# Design review: a minibinder against a Fructobacillus DUF722 protein

The target is a DUF722 domain-containing protein from Fructobacillus.

Target sequence: MADEIDRYFKACISGKIDALIKCRIKKLEEDTGSADENYGGGRVQNVNVAKNGIENRIIKKTDDWNIAQWNKDKWNVEQFMLTLTQHERQLILMRYRRKPYSWDKVAKELYKSKRQCYNDLKRIKQEFSEGAYWDPSFLWKTL

Starting binder sequence: SELEEVIAEYRAFVQEMEERGVPIGDQADGLRELLIMAANDPERAEQLLEFVRSAMKRILRQANQ

Backbone model:
């Protein structure tokens, strides 16, 4: 249970979900660009086709299930973090950043023992898991 | 409405924490933002109000330790 929540927080906080969304958007734009190649032959652009291609990319992006779920995951973590103290927010941001701070550094920054910091994180993760904030099954399929 | 109920609960919660001397300024600000979002987003209001209620219960539990 703790490992699943760790992966969830890591994905949402470290920038991994942002990278997944960017990659997915590029994939969706490439699919639309392929339609433009088929229509325009690669040398002549029809203004109506280019306009429709742009609209299709926007519609595809806004309707994409992966992007919608990843944005929901980020939103749930962000809203949960609004309910925390500044120390608790700092703890989470330090531990789940791309290059995590060591427990020693976290303890120094928060003026707490490493044991207190570890126990605080364990409590925060348990409270997140007890709320209806997350659906880890979708995240696992994309990580 | 449920929004009005949770706002009343929030005000009582903040008053109780202030009377106890529990420093919740950051958390009170965050909960207020969730209530404003709930007032402005009917599709997400139920979830946002549940976040607020759950957080107040959690903070009270911590304060009682």
């Amino acid at each position: 249970m703790a490992d699943e929540i760790d992966r969830y927080f890591k994905a949402c906080i470290s920038g991994k979900i942002d990278a997944l969304i960017k990659c997915r958007i590029k994939k969706l734009e490439e699919d639309t660009g392929s339609a433009d190649e088929n229509y325009g032959g690669g040398r002549v652009q029809n203004v109506n086709v280019a306009k429709n291609g742009i609209e299709n990319r926007i519609i595809k992006k806004t309707d994409d299930w992966n992007i919608a779920q990843w944005n929901k995951d980020k939103w749930n973590v962000e809203q949960f973090m609004l309910t925390l103290t500044q120390h608790e927010r700092q703890l989470i941001l330090m531990r789940y950043r791309r290059k995590p701070y060591s427990w020693d550094k976290v303890a120094k920054e928060l003026y707490k023992s490493k044991r207190q910091c570890y126990n605080d994180l364990k409590r925060i993760k348990q409270e997140f898991s007890e709320g209806a904030y997350w659906d880890p099954s979708f995240l696992w399929k994309t990580l | 409405s449920e929004l009005e109920e949770v706002i009343a609960e929030y005000r009582a919660f903040v008053q109780e924490m202030e009377e106890r001397g529990v420093p919740i300024g950051d958390q009170a600000d965050g909960l207020r933002e969730l209530l404003i979002m709930a007032a402005n987003d009917p599709e997400r209001a139920e979830q946002l109000l549940e976040f607020v209620r759950s957080a107040m219960k959690r903070i009270l539990r911590q304060a009682n330790q």

All structures here are model-generated, and every effect on binding is predicted from them rather than measured.

## 1. D26P

Binder Asp26 sits in a loop and hydrogen-bonds to the backbone of target Gln86. What D26P does, in the prediction, is reduce binding. The variant has no reliable placement on the target. Proline cannot make the same side-chain hydrogen bond and also restricts the loop, either of which could explain the loss. The starting design stays.

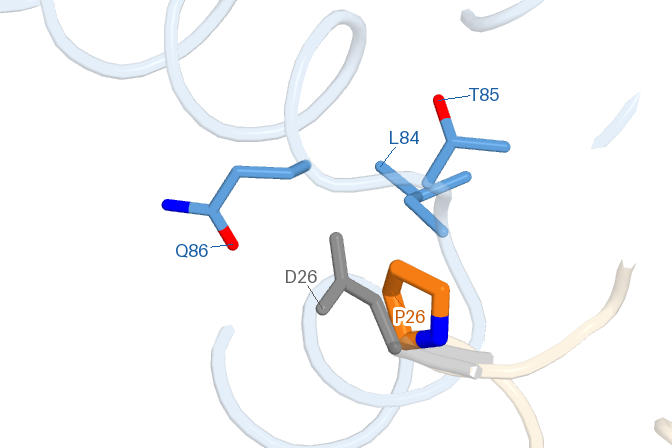
D26P, with the old side chain in gray, the new one in orange, and target Leu84, Thr85 and Gln86 in blue. Each close-up shows one of several predicted models, with close polar atoms joined by dashes; the text goes by what most predictions agree on, which may be fewer bonds.

## 2. L34H

Leu34, in the binder's second helix, rests against target Gln79 and Leu82. For the L34H variant, we'd expect weaker binding than the starting design's. Its position on the target is uncertain, but a polar, flat imidazole is probably a poor substitute for leucine beside the hydrophobic Leu82. The change is dropped.

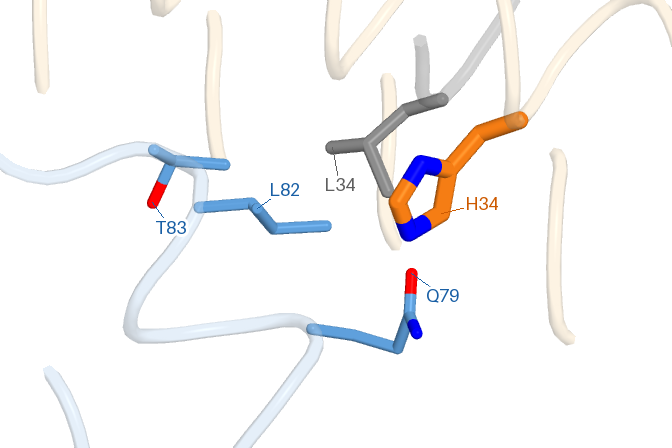
L34H beside target Gln79, Leu82 and Thr83.

## 3. L34T and Q62Y

L34T replaces the same leucine, while Q62Y replaces a glutamine in the binder's third helix that only grazes target Glu88, Arg123 and Glu127. Modeled together, the changes appear to impair binding. No dependable complex emerges. Threonine may be too short and polar to cover target Leu82, though its effect cannot be separated from the tyrosine's. Neither is kept.

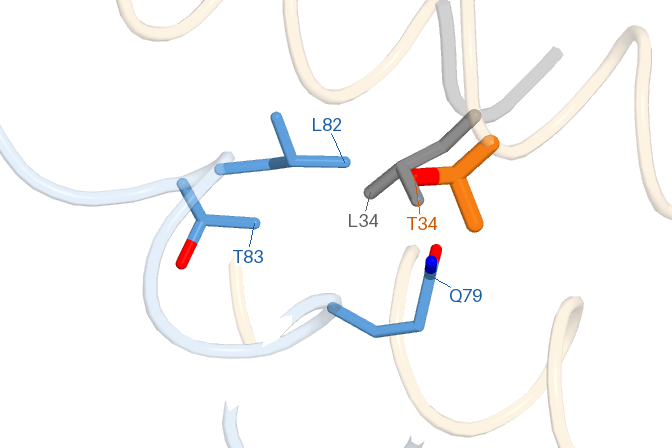
L34T with target Gln79, Leu82 and Thr83.

## 4. V22K and Q62R

Two changes are made to the binder: V22K, at a loop position with no lasting target contact, and Q62R, at the glutamine bordering the target's charged patch. The predicted outcome for binding is an improvement.

Binder Arg62 forms a salt bridge with target Glu88, despite lying near the positive charge of target Arg123. Lys22 makes no regular contact either. The salt bridge is therefore the likelier cause, although this step does not isolate it. Both changes enter the best design so far.

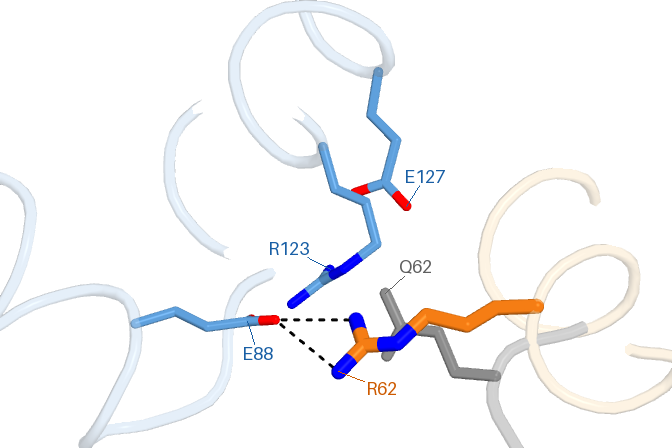
Q62R among target Glu88, Arg123 and Glu127.

## 5. G30F and S54N

Binder Gly30, in the second helix, lies just within reach of target Leu82, and binder Ser54, in the third, brushes target Gly131 and Ala132. What G30F and S54N do together is reduce predicted binding. The model cannot place this variant with confidence. A phenyl ring where there was no side chain could crowd the target around Leu82, but the pair alone cannot show which change is responsible. The variant is set aside.

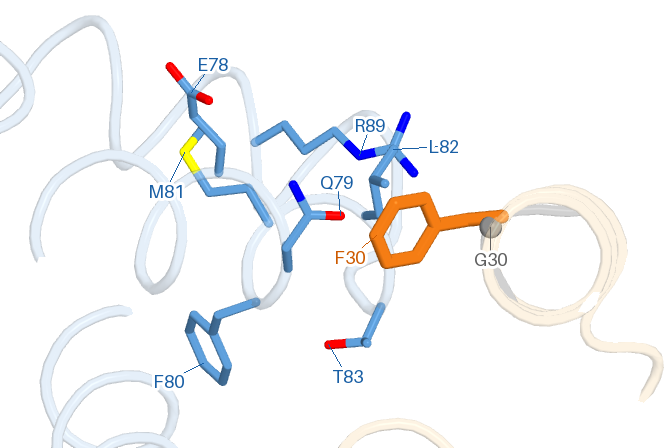
G30F, laid onto the earlier design's pose, near target Gln79, Leu82, Thr83 and their neighbors.

## 6. Q27W

Gln27, in the binder's second helix, hydrogen-bonds to the backbone of target Thr83 and lies against Leu84 and Thr85. For Q27W, we'd expect binding to be far weaker than that of the best design so far. There is no trustworthy pose from which to read new contacts. One possibility is that the bulky indole does not fit here, so the hydrogen bond is given up for nothing. The change is discarded.

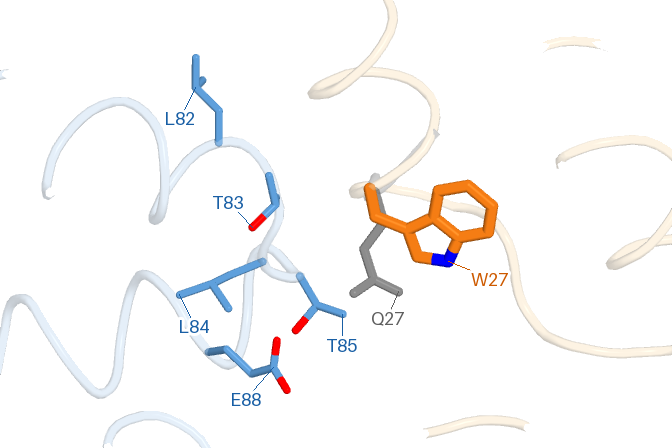
Q27W with target Leu82, Thr83, Leu84, Thr85 and Glu88.

## 7. E33P and R62N

Binder Glu33, in the second helix, leans on target Leu82, and binder Arg62 pairs with target Glu88. What is modeled here is E33P with R62N, and it appears to impair binding severely. The bound arrangement is unresolved, and both changes are plausible causes: proline tends to disrupt a helix, while asparagine lacks the charge and reach for the salt bridge. Neither goes forward.

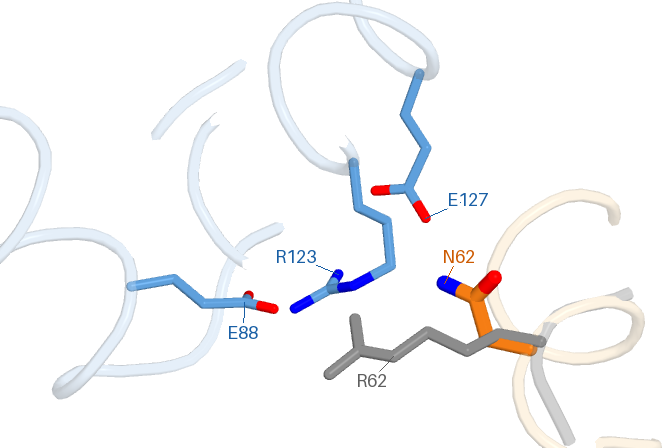
R62N, overlaid on the earlier design's pose, with target Glu88, Arg123 and Glu127.

## 8. Q27F and E50Q

The binder receives Q27F, at the glutamine touching target Thr83, Leu84 and Thr85, and E50Q, at a third-helix glutamate resting on target Tyr133. The computed outcome for binding is a large improvement.

Phe27 gives up the hydrogen bond to Thr83 but stays against Leu84 and Thr85, while Gln50 has no persistent contact. Elsewhere, binder Phe51 gains contact with target Phe80, and binder Asp26 loses its hydrogen bond to target Gln86. Better hydrophobic packing may outweigh the lost bonds, with a single ring fitting where tryptophan's fused rings apparently do not. Neither change is tested alone, and both join the best design so far.

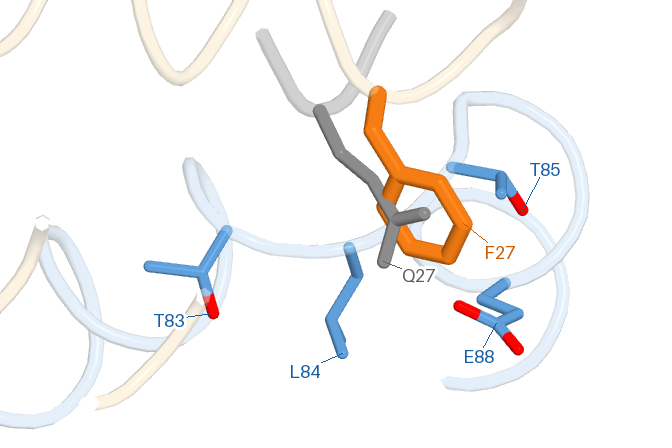
Q27F beside target Thr83, Leu84, Thr85 and Glu88.

## 9. L34T and R62Y

Binder Leu34 still covers target Gln79 and Leu82. Binder Arg62 now forms salt bridges with both target Glu88 and Glu127 and runs alongside Arg123. What L34T and R62Y do is sharply reduce predicted binding. The variant finds no convincing pose. The same residues fared poorly in step 3, and the larger drop here may reflect tyrosine now displacing salt bridges instead of a marginal glutamine contact. Both changes are dropped.

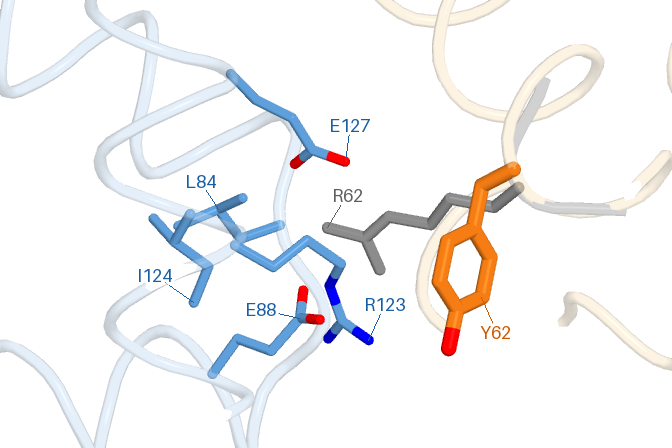
R62Y, placed on the earlier design's pose, with target Leu84, Glu88, Arg123, Ile124 and Glu127.

## 10. S54N

Binder Ser54 now makes only glancing contact with target Tyr133. For S54N alone, we'd expect stronger binding than that of the best design so far. Asn54 settles against the tyrosine, probably because its longer side chain closes a gap that serine leaves. This points to G30F as the problem in step 5, although the surrounding design has changed since then. S54N is carried forward.

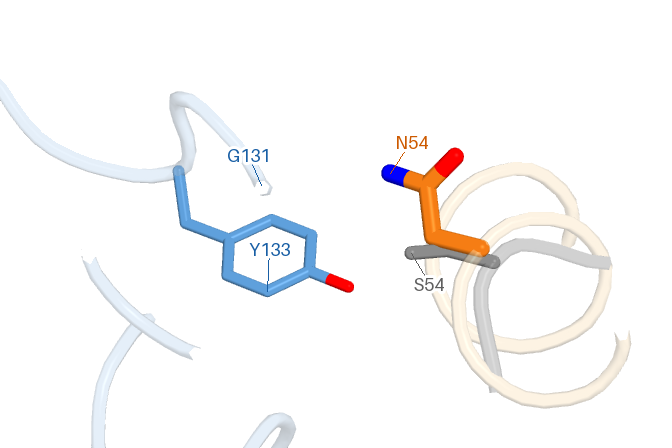
S54N with target Gly131 and Tyr133.

## 11. R61I and R62V

In the binder's third helix, Arg61 forms a salt bridge with target Glu130, next to Arg62's bridges with Glu88 and Glu127. Modeled together, R61I and R62V appear to impair binding greatly. No reliable interface results. The likely reason is that branched hydrophobic side chains leave these glutamates without their charged partners, though each change's share is unknown. Both arginines stay.

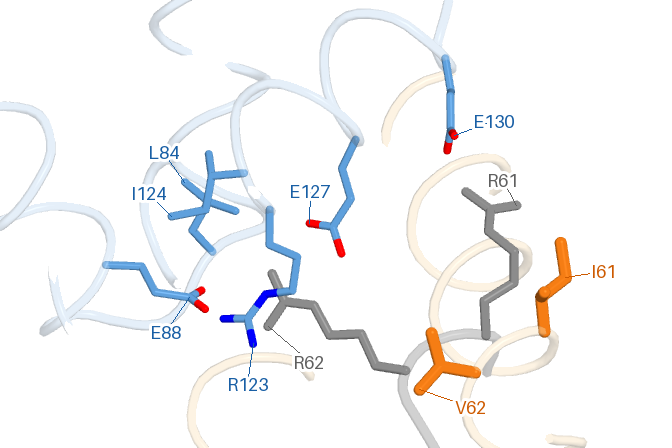
R61I and R62V, laid onto the earlier design's pose, near target Glu88, Arg123, Glu127 and Glu130.

## 12. L34M and R44I

This step makes L34M, at the binder leucine against target Gln79 and Leu82, and R44I, at a third-helix arginine lying on target Trp75. The predicted outcome for binding is a steep decline. With the placement uncertain, contacts do not explain it. Methionine is hydrophobic but lacks leucine's branched shape, and isoleucine cannot lie across an indole as arginine can, so either could matter. Neither is retained.

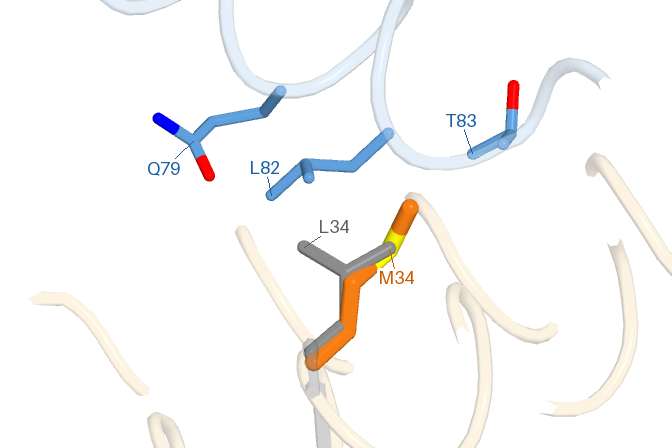
L34M, overlaid on the earlier design's pose, with target Gln79, Leu82 and Thr83.

## 13. R58K and R62K

Binder Arg58, in the third helix, hydrogen-bonds to the side chain and backbone of target Thr83 and lies against Glu127 in a salt bridge. Binder Arg62 spans target Glu88 and Glu127. What R58K and R62K do is greatly reduce computed binding. The model no longer settles on a complex, even though charge is preserved. At one or both positions, the target probably favors arginine's broad guanidinium group, which can engage several partners in a geometry that lysine cannot copy. The lysines are not kept.

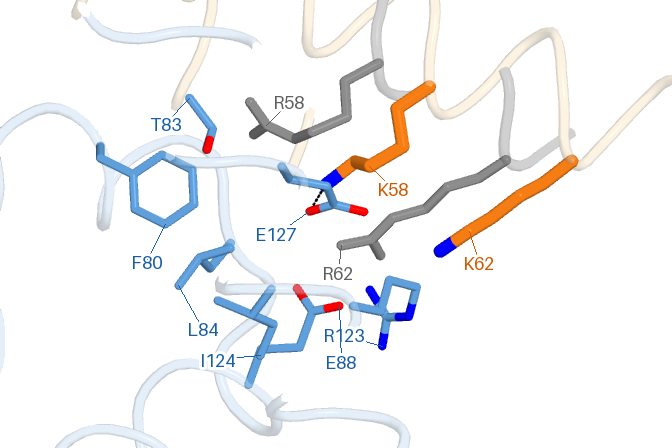
R58K and R62K near target Phe80, Thr83, Glu88, Arg123 and Glu127.

## 14. F51M

Phe51, in the binder's third helix, nestles among target Trp75, Asn76, Gln79, Phe80 and Tyr133. For F51M, we'd expect far weaker binding than that of the best design so far.

Met51 retains only the contact with Gln79. Binder Leu31 also loses target Thr83, and binder Leu48 loses target Gln79. The phenyl ring seems both to fill this aromatic-rich site and to seat the neighboring leucines, which a flexible hydrophobic chain does not achieve. Phe51 stays.

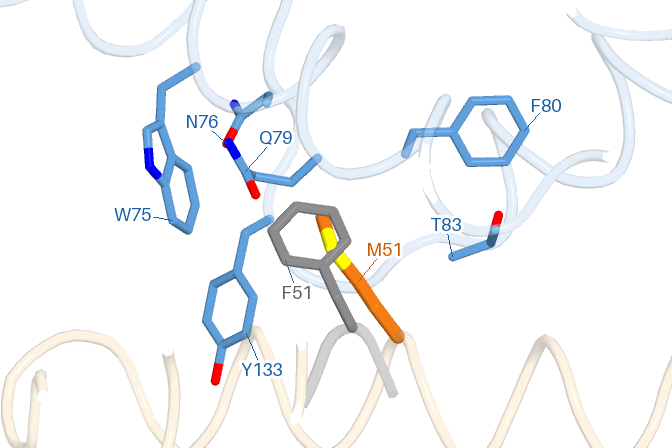
F51M among target Trp75, Asn76, Gln79, Phe80, Thr83 and Tyr133.

## 15. F27Y and N54D

Binder Phe27 lies on target Leu84 and Thr85, and binder Asn54 on target Tyr133. What is modeled here is F27Y with N54D, and it appears to leave binding about the same.

Tyr27 keeps the ring's contacts, and Asp54 stays against Tyr133 while adding a hydrogen bond to it. Binder Arg58 gains contact with target Phe80 but loses its bond to the Thr83 backbone. Each replacement may be tolerated because it keeps a similar shape, or their effects may cancel. The best design so far is unchanged.

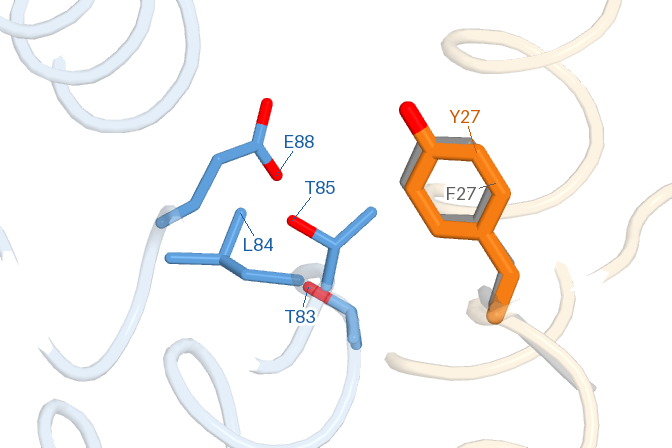
F27Y with target Thr83, Leu84, Thr85 and Glu88.

## 16. R44H and F51G

The binder takes R44H, at the arginine on target Trp75, and F51G, at the ring set among target Trp75, Phe80, Tyr133 and their neighbors. The predicted outcome for binding is a decline.

His44 still meets Trp75, but Gly51 only skims target Thr83. Binder Leu31 and Leu48 lose the same contacts as in step 14, while binder Gln47 gains a hydrogen bond to target Lys72. Losing the ring is again the likely cost, though the contacts do not clearly explain why this pair suffers less than F51M. Neither change is adopted.

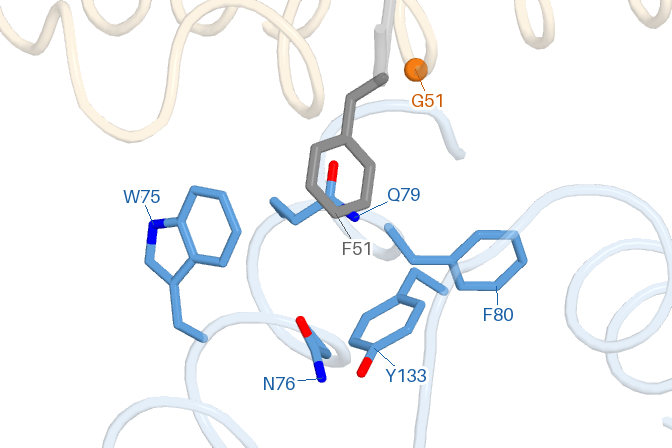
F51G with target Trp75, Asn76, Gln79, Phe80 and Tyr133.

## The resulting design

The best design overall comes from step 10 and carries V22K, Q27F, E50Q, S54N and Q62R. It is predicted to bind far better than the starting design, and its interface is modeled with confidence.

Final binder sequence: SELEEVIAEYRAFVQEMEERGKPIGDFADGLRELLIMAANDPERAEQLLQFVRNAMKRILRRANQ

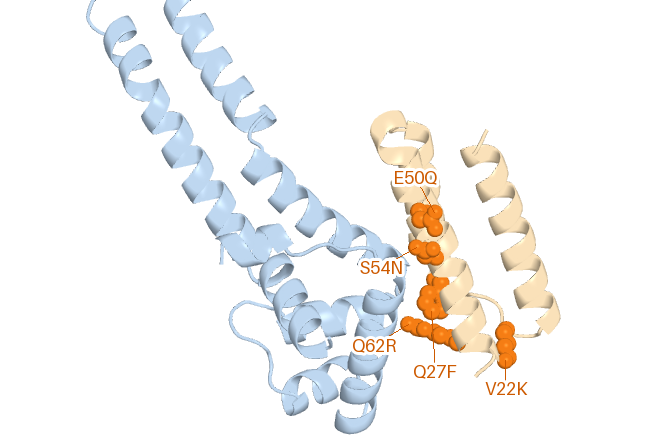
The final complex, with the target in pale blue, the binder in pale orange, and side chains that differ from the start as orange spheres.

## What this target wants from a binder

The predictions favor phenylalanine at binder position 51, among target Trp75, Phe80 and Tyr133, with Arg44, Gln47 and Leu48 also covering Trp75. Binder Leu31 and Leu34 extend this packing over target Gln79, Leu82 and Thr83. Position 27 appears to suit a single aromatic ring against target Leu84 and Thr85, and position 54 an asparagine reaching Tyr133. Tyr27 with Asp54 does about as well.

The target's acidic patch favors arginines: binder Arg58 for Thr83 and Glu127, Arg61 for Glu130, and Arg62 for Glu88 and Glu127. Binder Lys22 and Gln50 are carried along without evidence of a benefit of their own.

Single changes to the binder argue against proline at 26, tryptophan at 27, histidine at 34 and methionine at 51. Paired changes warn, less directly, against bulk at 30, proline at 33, threonine or methionine at 34, isoleucine at 44, glycine at 51, and replacing the salt-bridging arginines, even with lysine.